Binder changes against a Spongiibacter folate pathway kinase

A tyrosine stands out from a helix at the centre of this site, with leucines nearby and charged residues around the edge. The target is 2-amino-4-hydroxy-6-hydroxymethyldihydropteridine diphosphokinase from Spongiibacter, and the binder is a 71-residue minibinder. All structures and binding changes here come from computation, not experiment.

Target sequence: MIRSYIGLGSNQASPLAQIYGALNALKRLPGSRFIGSSRLYGSRAIGPGQQPDYINAAAAIDTALSADELLTALQRIELQHGRQRDVRWGARTLDLDILLFGDQRIDSDSLQIPHPRMAQRPFVLAPLADLSPALATANSALPTPLAELIGTEELWLINADELSNYAE

Starting binder: MVKLKAPVKSSKPIKELVEEFIEYLSKRFGFPKDMLRENITFDDDNNVYFEDFEQLAEMLKKELLKFVAKQ

Here is the predicted structure of the unmutated complex.
């Protein structure tokens, strides 16, 4: 089996339920073994206009799937969650990304590993650091140390007592 | 992954209380009911069990205690 790290993000349609559902789907992923998940982080949405804050997390699995098979499985999970409840036709309610797949480097039309934008994303690197501080450091190109970015308006840890604030 | 135990006092059958709690969680947080039913179990001694990710299991246990207190 190969160790893979998966990034999770949601800012639509009950983000806590989307992250929980995705983690449960990863736990049941065929040909794979769930290793662990990060803490949950809140992050400010980037871009023009006002968008809801994100919940971000990471998961570690050991998998017998190929990288392409894993990508297909993650895309299926995204589609299942993008169609639930009051979500309008998959308005990116759930994002699942392969961050790392063992030590492999993949650069195809459909898949890039390590994930091409991970190095500049504190909301990806902070959850990854919960699972492997060494991998977060090795894959970071942040100009500011990650520890200084956590606890700001842009990126914060969500405590267990605060999870209930993410009600519908 | 953890398995947390929550002893509760209930004036109704524990199965009925747990189903009402699952309905509440689904409405409040949007959790899929089928996933909740897989991860929330109970016994004949009014113990409810949460078998889930640690942070979520802790949140659900606290929510159950609040839910029971309002009955």
């Amino acid at each position: 089996m190969i160790r893979s790290y998966i990034g999770l993000g949601s800012n639509q349609a009950s983000p806590l339920a989307q992250i929980y559902g995705a983690l449960n789907a990863l736990k049941r992923l065929p040909g794979s073994r769930f290793i662990g998940s990060s803490r949950l982080y809140g992050s400010r949405a980037i871009g023009p206009g006002q968008q809801p804050d994100y919940i971000n997390a990471a998961a570690a699995i050991d998998t017998a799937l190929s990288a392409d098979e894993l990508l297909t499985a993650l895309q299926r999970i995204e589609l299942q969650h993008g169609r639930q409840r009051d979500v309008r036709w998959g308005a990116r309610t759930l994002d699942l990304d392969i961050l790392l797949f063992g030590d492999q480097r993949i650069d195809s039309d459909s898949l890039q590993i390590p994930h091409p934008r991970m190095a500049q994303r504190p909301f990806v690197l902070a959850p990854l650091a919960d699972l492997s501080p060494a991998l977060a450091t090795a894959n970071s190109a942040l100009p500011t140390p990650l520890a200084e970015l956590i606890g700001t308006e842009e990126l914060w840890l969500i405590n267990a007592d605060e999870l209930s604030n993410y009600a519908e | 992954m953890v398995k947390l135990k929550a002893p509760v006092k209930s004036s109704k059958p524990i199965k009925e209380l747990v189903e009402e709690f699952i309905e509440y969680l689904s409405k409040r947080f949007g959790f899929p009911k089928d996933m909740l039913r897989e991860n929330i179990t109970f016994d004949d001694d009014n113990n409810v069990y949460f078998e889930d990710f640690e942070q979520l299991a802790e949140m659900l246990k606290k929510e159950l205690l609040k839910f029971v207190a309002k009955q």

Each mutant is made from, and compared with, the parent sequence, meaning the best design so far. Changed residues are always the binder's.

The first mutant is Phe31Gly + Phe53Gln. Phe31, in a loop, lies against the target's Leu16 and Ala17, and Phe53, in another, against its Tyr20, Leu23 and Phe34. The model expects binding to fall. The binder shifts, Gly31 has no lasting contact, and Gln53 only grazes the target's Ser37 to Leu40. Lost hydrophobic contact probably costs, but the changes cannot be separated.

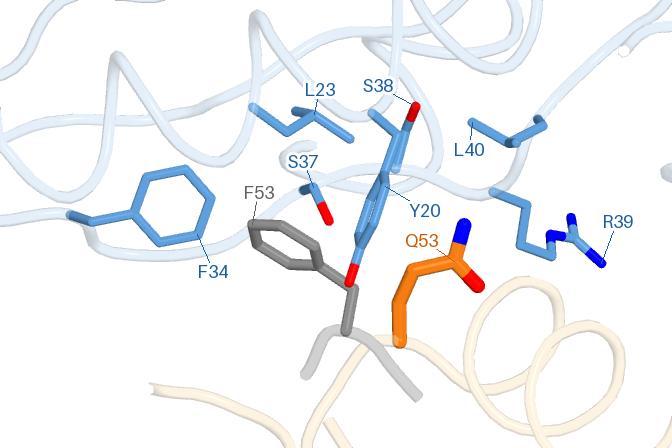
Phe53Gln, with the old side chain gray, the new one orange, and target residues including Tyr20, Phe34 and Leu40 blue. Only one of the repeated predictions is pictured each time, with dashes for its possible hydrogen bonds; a bond that most other predictions lack is treated as absent in the text.

Phe29Ile alters a first-helix residue that rests on the target's Ser164, Tyr166 and Ala167. The predicted grip loosens. Ile29 keeps only Ala167, and the binder's Met1 and Arg28 lose their contacts. The shorter, branched side chain seems unable to span this stretch.

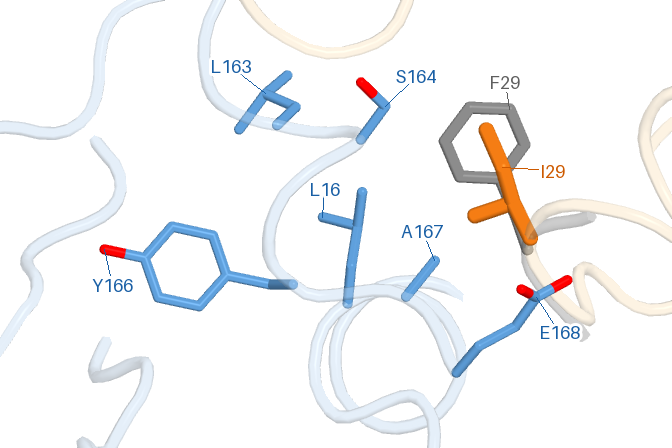
Phe29Ile with target Ser164, Tyr166 and Ala167.

Glu38Lys + Asp52Glu replaces a second-helix glutamate salt-bridged to the target's Arg28 and a strand residue with no regular partner. Predicted binding is about equivalent to the parent's. Lys38 merely brushes that arginine, and Glu52 the target's Asn24. Tolerance of the charge reversal suggests the bridge contributes little.

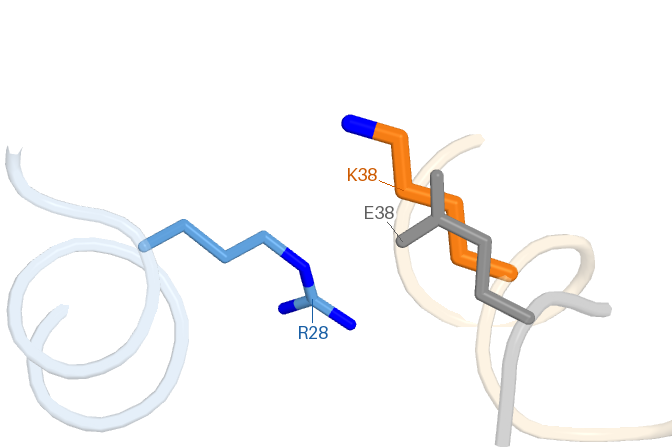
Glu38Lys with target Arg28.

Gln55Phe + Met59Arg changes the third helix, where Gln55 hydrogen-bonds to the backbone of the target's Ile158 and touches Ala160, and Met59 meets its Leu163. With both in place, predicted binding falls sharply, and the binder cannot be reliably placed. Either the lost hydrogen bond or a charge beside leucine could be responsible.

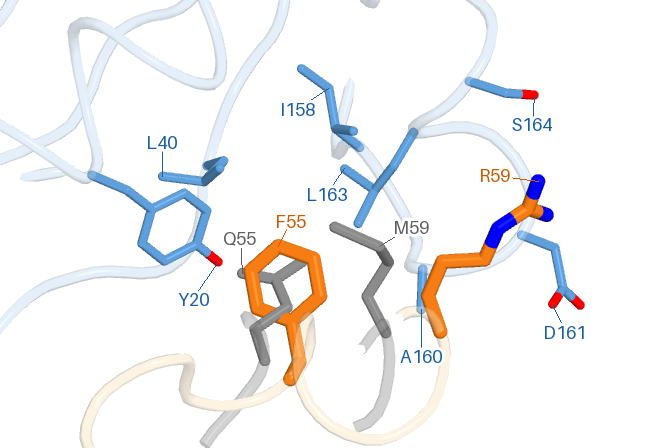
Gln55Phe + Met59Arg with target Ile158, Ala160 and Leu163.

Gly30Ser + Gln55Arg changes the same glutamine and a loop glycine whose backbone bonds to the target's Glu168. Computed affinity decreases. Ser30 hydrogen-bonds to the target's Ser14 and Glu168, while Arg55 loses the Ile158 bond and nears the target's Arg39. Repulsion between the arginines may contribute.

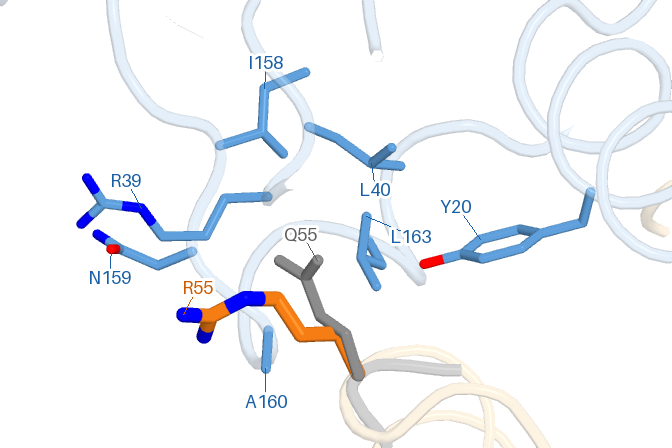
Gln55Arg with target Arg39, Ile158 and Ala160.

In Arg28Gln + Phe31Lys, the binder's old arginine touches the target's Ala167 and bonds backbone to backbone with Glu168, while Phe31 covers its Leu16 and Ala17. The model expects binding to fall steeply and finds no dependable arrangement. Lysine on a nonpolar patch is the likelier cause, though it is not tested alone.

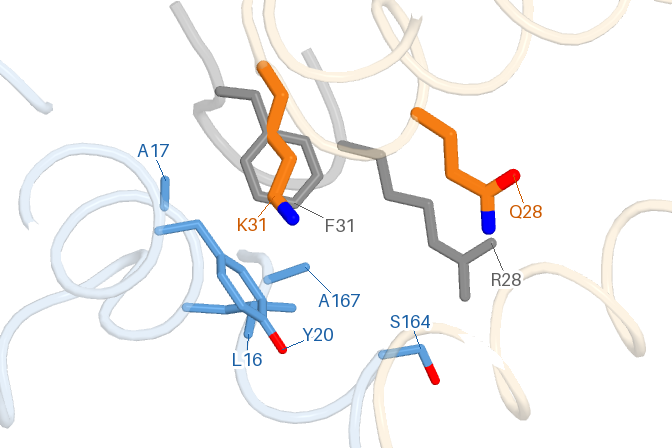
Arg28Gln + Phe31Lys with target Leu16, Ala17 and Ala167.

Arg28Val + Met35Phe alters that arginine and a second-helix methionine lying on the target's Tyr20 and Asn24. The predicted grip stays about as it was. Val28 retains the backbone bond, which needs no particular side chain, and Phe35 takes over the methionine's partners.

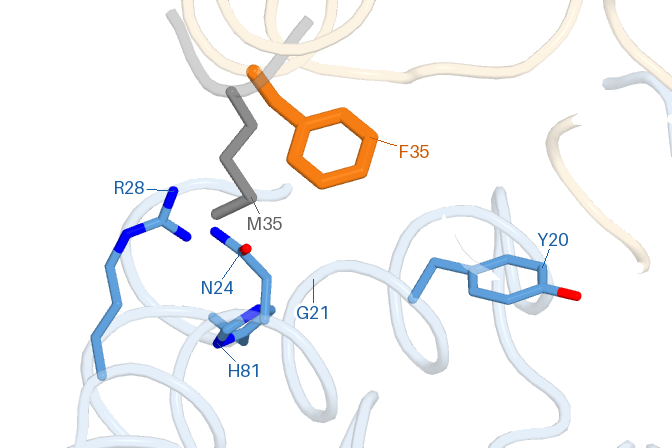
Met35Phe with target Tyr20, Gly21 and Asn24.

Asp52Ser + Leu56Ala replaces the unpartnered aspartate and a third-helix leucine set against the target's Tyr20. Compared with the parent, it gives looser predicted binding. Ser52 now meets Tyr20, but Ala56 only skims the target's Leu163. Alanine may leave a gap beside the ring that serine cannot fill.

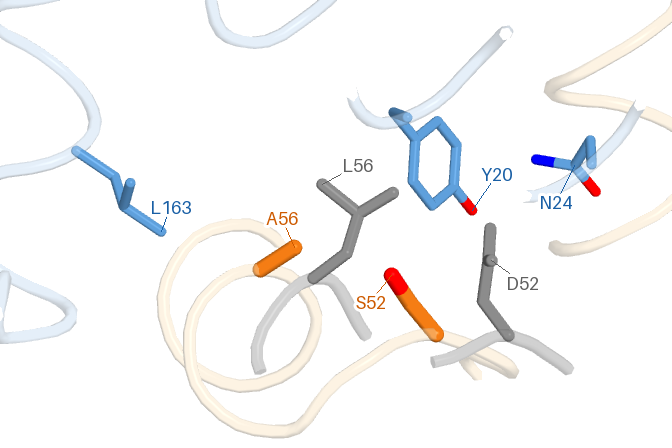
Asp52Ser + Leu56Ala with target Tyr20, Asn24 and Leu163.

Glu38Met replaces the glutamate paired with the target's Arg28. With it in place, predicted binding stays about level. Methionine lies along the arginine instead, again suggesting that the charge is dispensable.

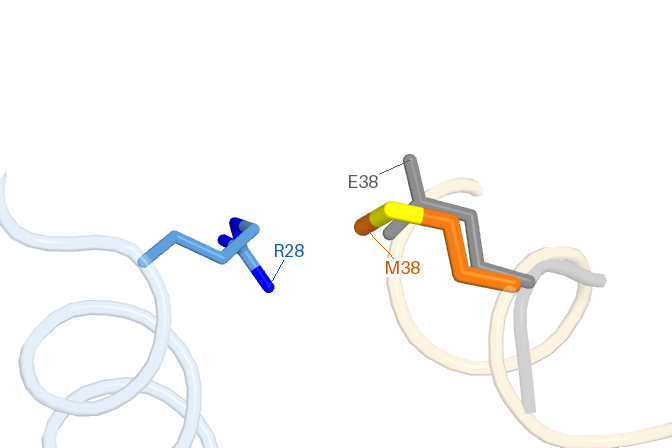
Glu38Met with target Arg28.

Ser26Asn + Glu51Asp changes a first-helix serine that grazes the target's Glu168 and a strand glutamate with no lasting contact. Computed affinity increases, and this becomes the parent sequence. Asn26 still only grazes Glu168 and Asp51 remains unpartnered, so the contacts explain neither the gain nor which change supplies it.

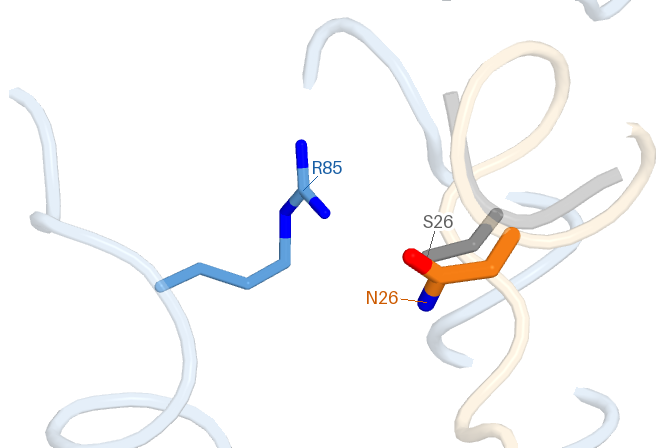
Ser26Asn with target Arg85.

Next is Phe31Tyr + Gln55Asn. In this parent, Phe31 touches the target's Leu16, Ala17 and Tyr20, and Gln55 bonds to the backbone of its Leu40 and Ile158. The model expects a large fall in binding and yields no trustworthy complex. The added hydroxyl may suit the nonpolar patch poorly, or the shorter amide may not reach the backbone.

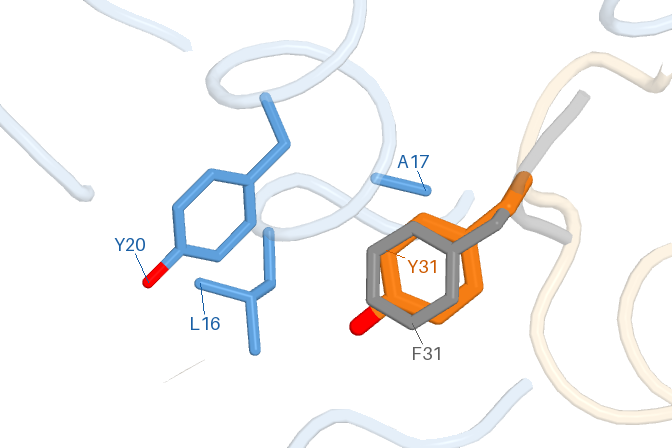
Phe31Tyr with target Leu16, Ala17 and Tyr20.

Phe53Val alters the ring that now contacts the target's Tyr20, Leu23, Asn24, Lys27 and Phe34. The predicted grip tightens greatly, and the change joins the parent sequence. Val53 sits against the target's Leu40 and the binder's Leu56 gains Leu163, although the binder's Arg28 leaves Ala167 and Glu168 and its Phe29 leaves Tyr166. A smaller nonpolar side chain plausibly lets the third helix seat better.

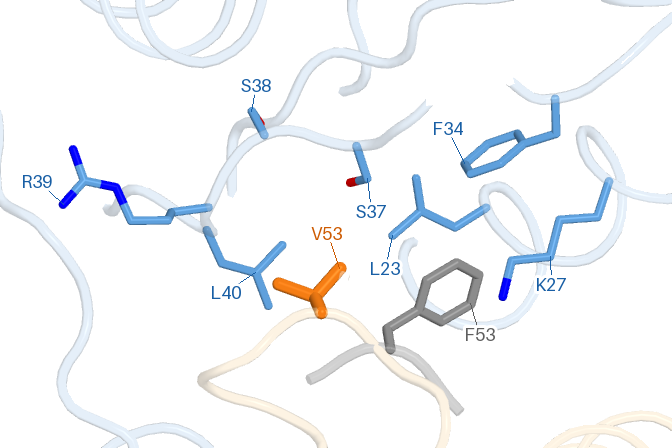
Phe53Val with target Leu23, Lys27, Phe34 and Leu40.

Met35Phe, now alone, replaces a methionine fitted against the target's Gly21, Asn24 and Arg28. Compared with the parent, it gives far looser predicted binding, with no reliable placement. The ring was tolerated earlier alongside Arg28Val, so the present seating may leave it less room.

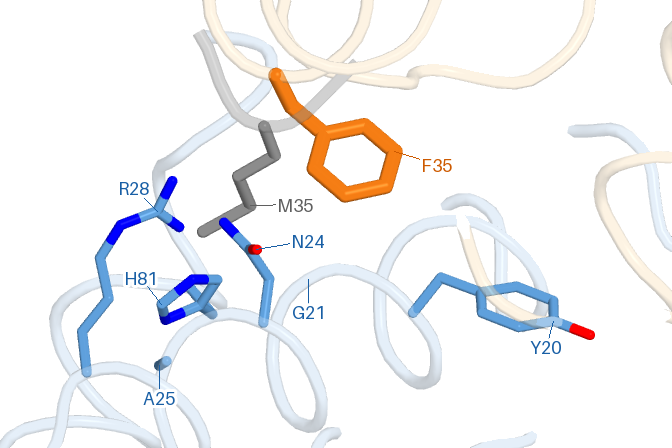
Met35Phe with target Gly21, Asn24 and Arg28.

Asn39His + Gln55Gly replaces two hydrogen-bonding residues: Asn39, in the second helix, bonds to the target's Tyr20 and Asn24, and Gln55 to its Leu40 and Ile158 backbone. With both changes, predicted binding plunges and the binder's position is uncertain. Glycine cannot supply those side-chain bonds and histidine may fit badly, but their shares are unknown.

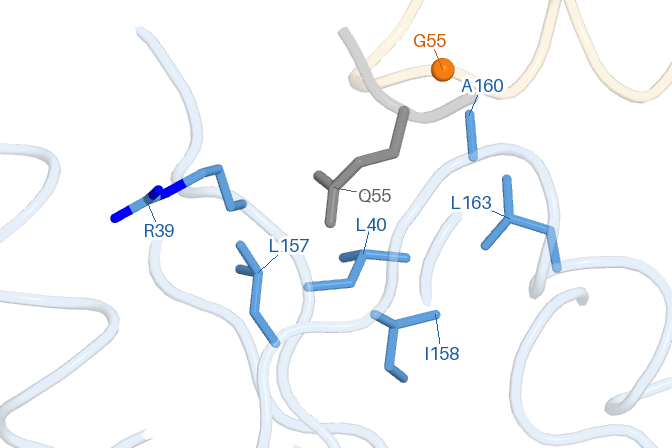
Gln55Gly with target Arg39, Leu40 and Ile158.

Gln55Leu changes only the glutamine, which also rests on the target's Arg39 and Leu40. Computed affinity decreases greatly. Leu55 touches the target's Leu40 and Ala160 but cannot hydrogen-bond, and the binder shifts. This single change suggests that the amide's backbone bonds anchor the third helix.

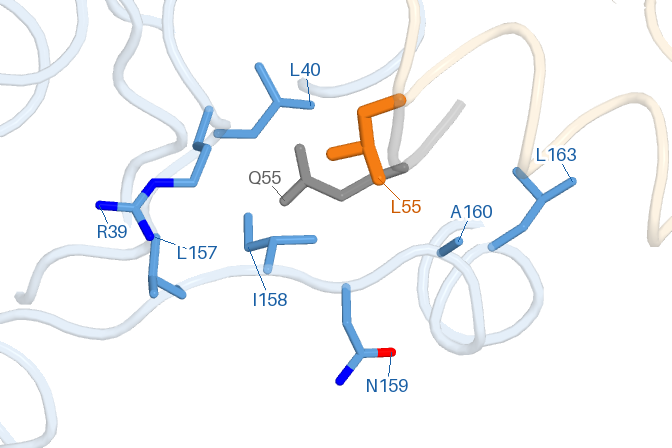
Gln55Leu with target Leu40, Ile158 and Ala160.

Pro32Leu replaces a loop proline lying on the target's Tyr20. The model expects binding to fall a long way. Leu32 finds no stable partner. Proline probably both covers the tyrosine and holds the loop in shape.

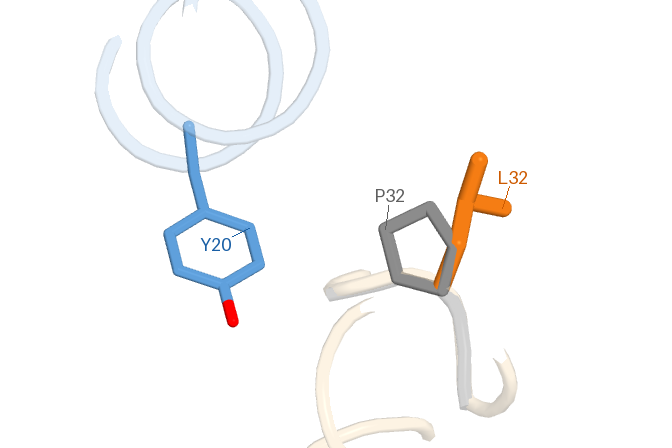
Pro32Leu with target Tyr20.

Met59Ser alters the methionine that now spans the target's Leu16 and Leu163. The predicted grip loosens greatly. Ser59 bonds to the backbone of the target's Ala160 and Asp161 and still touches Leu163, but the binder shifts, and both this position and its Phe31 lose Leu16. The new polar bonds apparently cannot replace that hydrophobic contact.

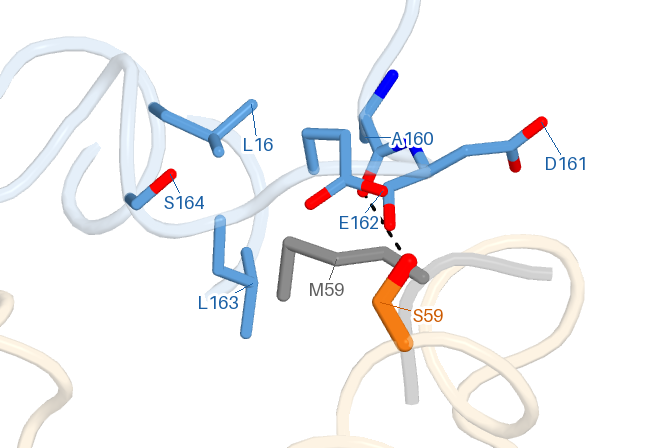
Met59Ser with target Leu16, Ala160, Asp161 and Leu163.

Arg28Gln replaces a binder arginine that now only brushes the target's Ser164. Predicted binding is about equivalent to the parent's. Gln28 has no persistent contact, so this side chain seems to matter little.

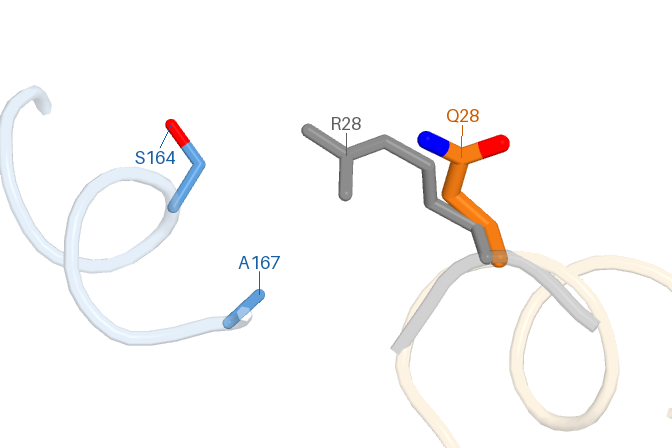
Arg28Gln with target Ser164 and Ala167.

Met59Leu puts another hydrophobic residue where methionine bridges the target's Leu16 and Leu163. With it in place, predicted binding falls sharply. Leu59 keeps only Leu163, and the binder's Pro32 and Met35 lose contacts, though its Asp52 and Glu58 gain some. Like serine, leucine seems to lack the reach to Leu16.

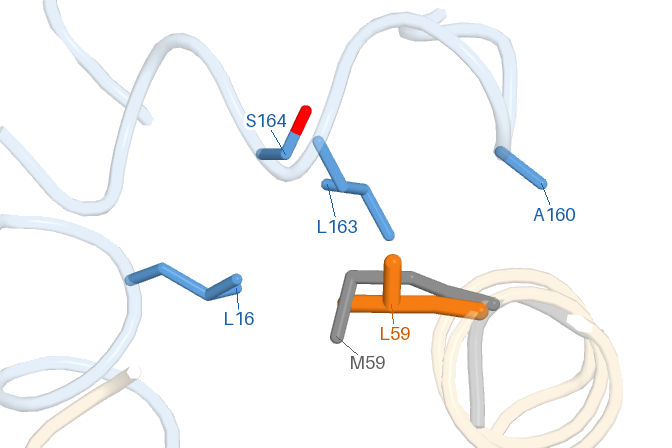
Met59Leu with target Leu16 and Leu163.

The best design overall carries Ser26Asn + Glu51Asp + Phe53Val. It is predicted to bind far better than the starting binder, through a confidently modelled interface.

Final binder: MVKLKAPVKSSKPIKELVEEFIEYLNKRFGFPKDMLRENITFDDDNNVYFDDVEQLAEMLKKELLKFVAKQ

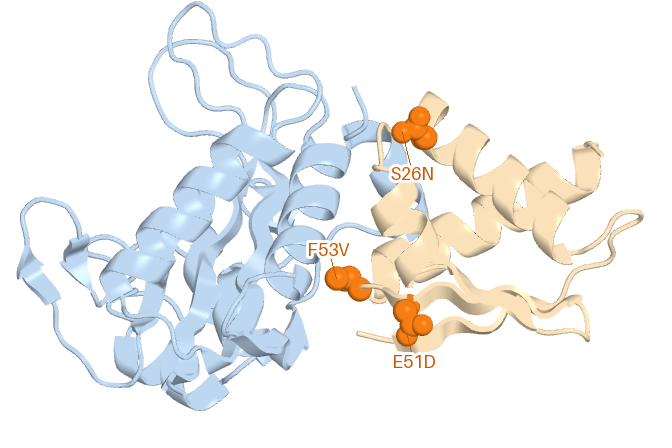
The final complex, with the target pale blue, the binder pale orange and side chains that differ from the start as orange spheres.

The predictions favor nonpolar cover around the target's Tyr20, supplied by the binder's Phe31, Pro32, Leu36 and Leu56, with Asn39 hydrogen-bonding to it. Single changes give the clearest guidance: glutamine at binder position 55 for the target's Leu40 and Ile158 backbone, long, unbranched methionine at 59 for Leu16 and Leu163, and compact valine at 53 against Leu40. They also favor phenylalanine at 29, proline at 32 and, in the final seating, flexible methionine at 35. Support for Phe31, Asn39 and Leu56 comes only from paired changes.

Binder positions 28 and 38 appear tolerant, and Asn26 and Asp51 are favored as a pair for no evident reason. The predictions argue against losing the amide at 55, shortening 59, or putting bulky rings at 35 or 53 in the final design. Paired changes also caution against polar groups at 31 and positive charge near the target's Arg39.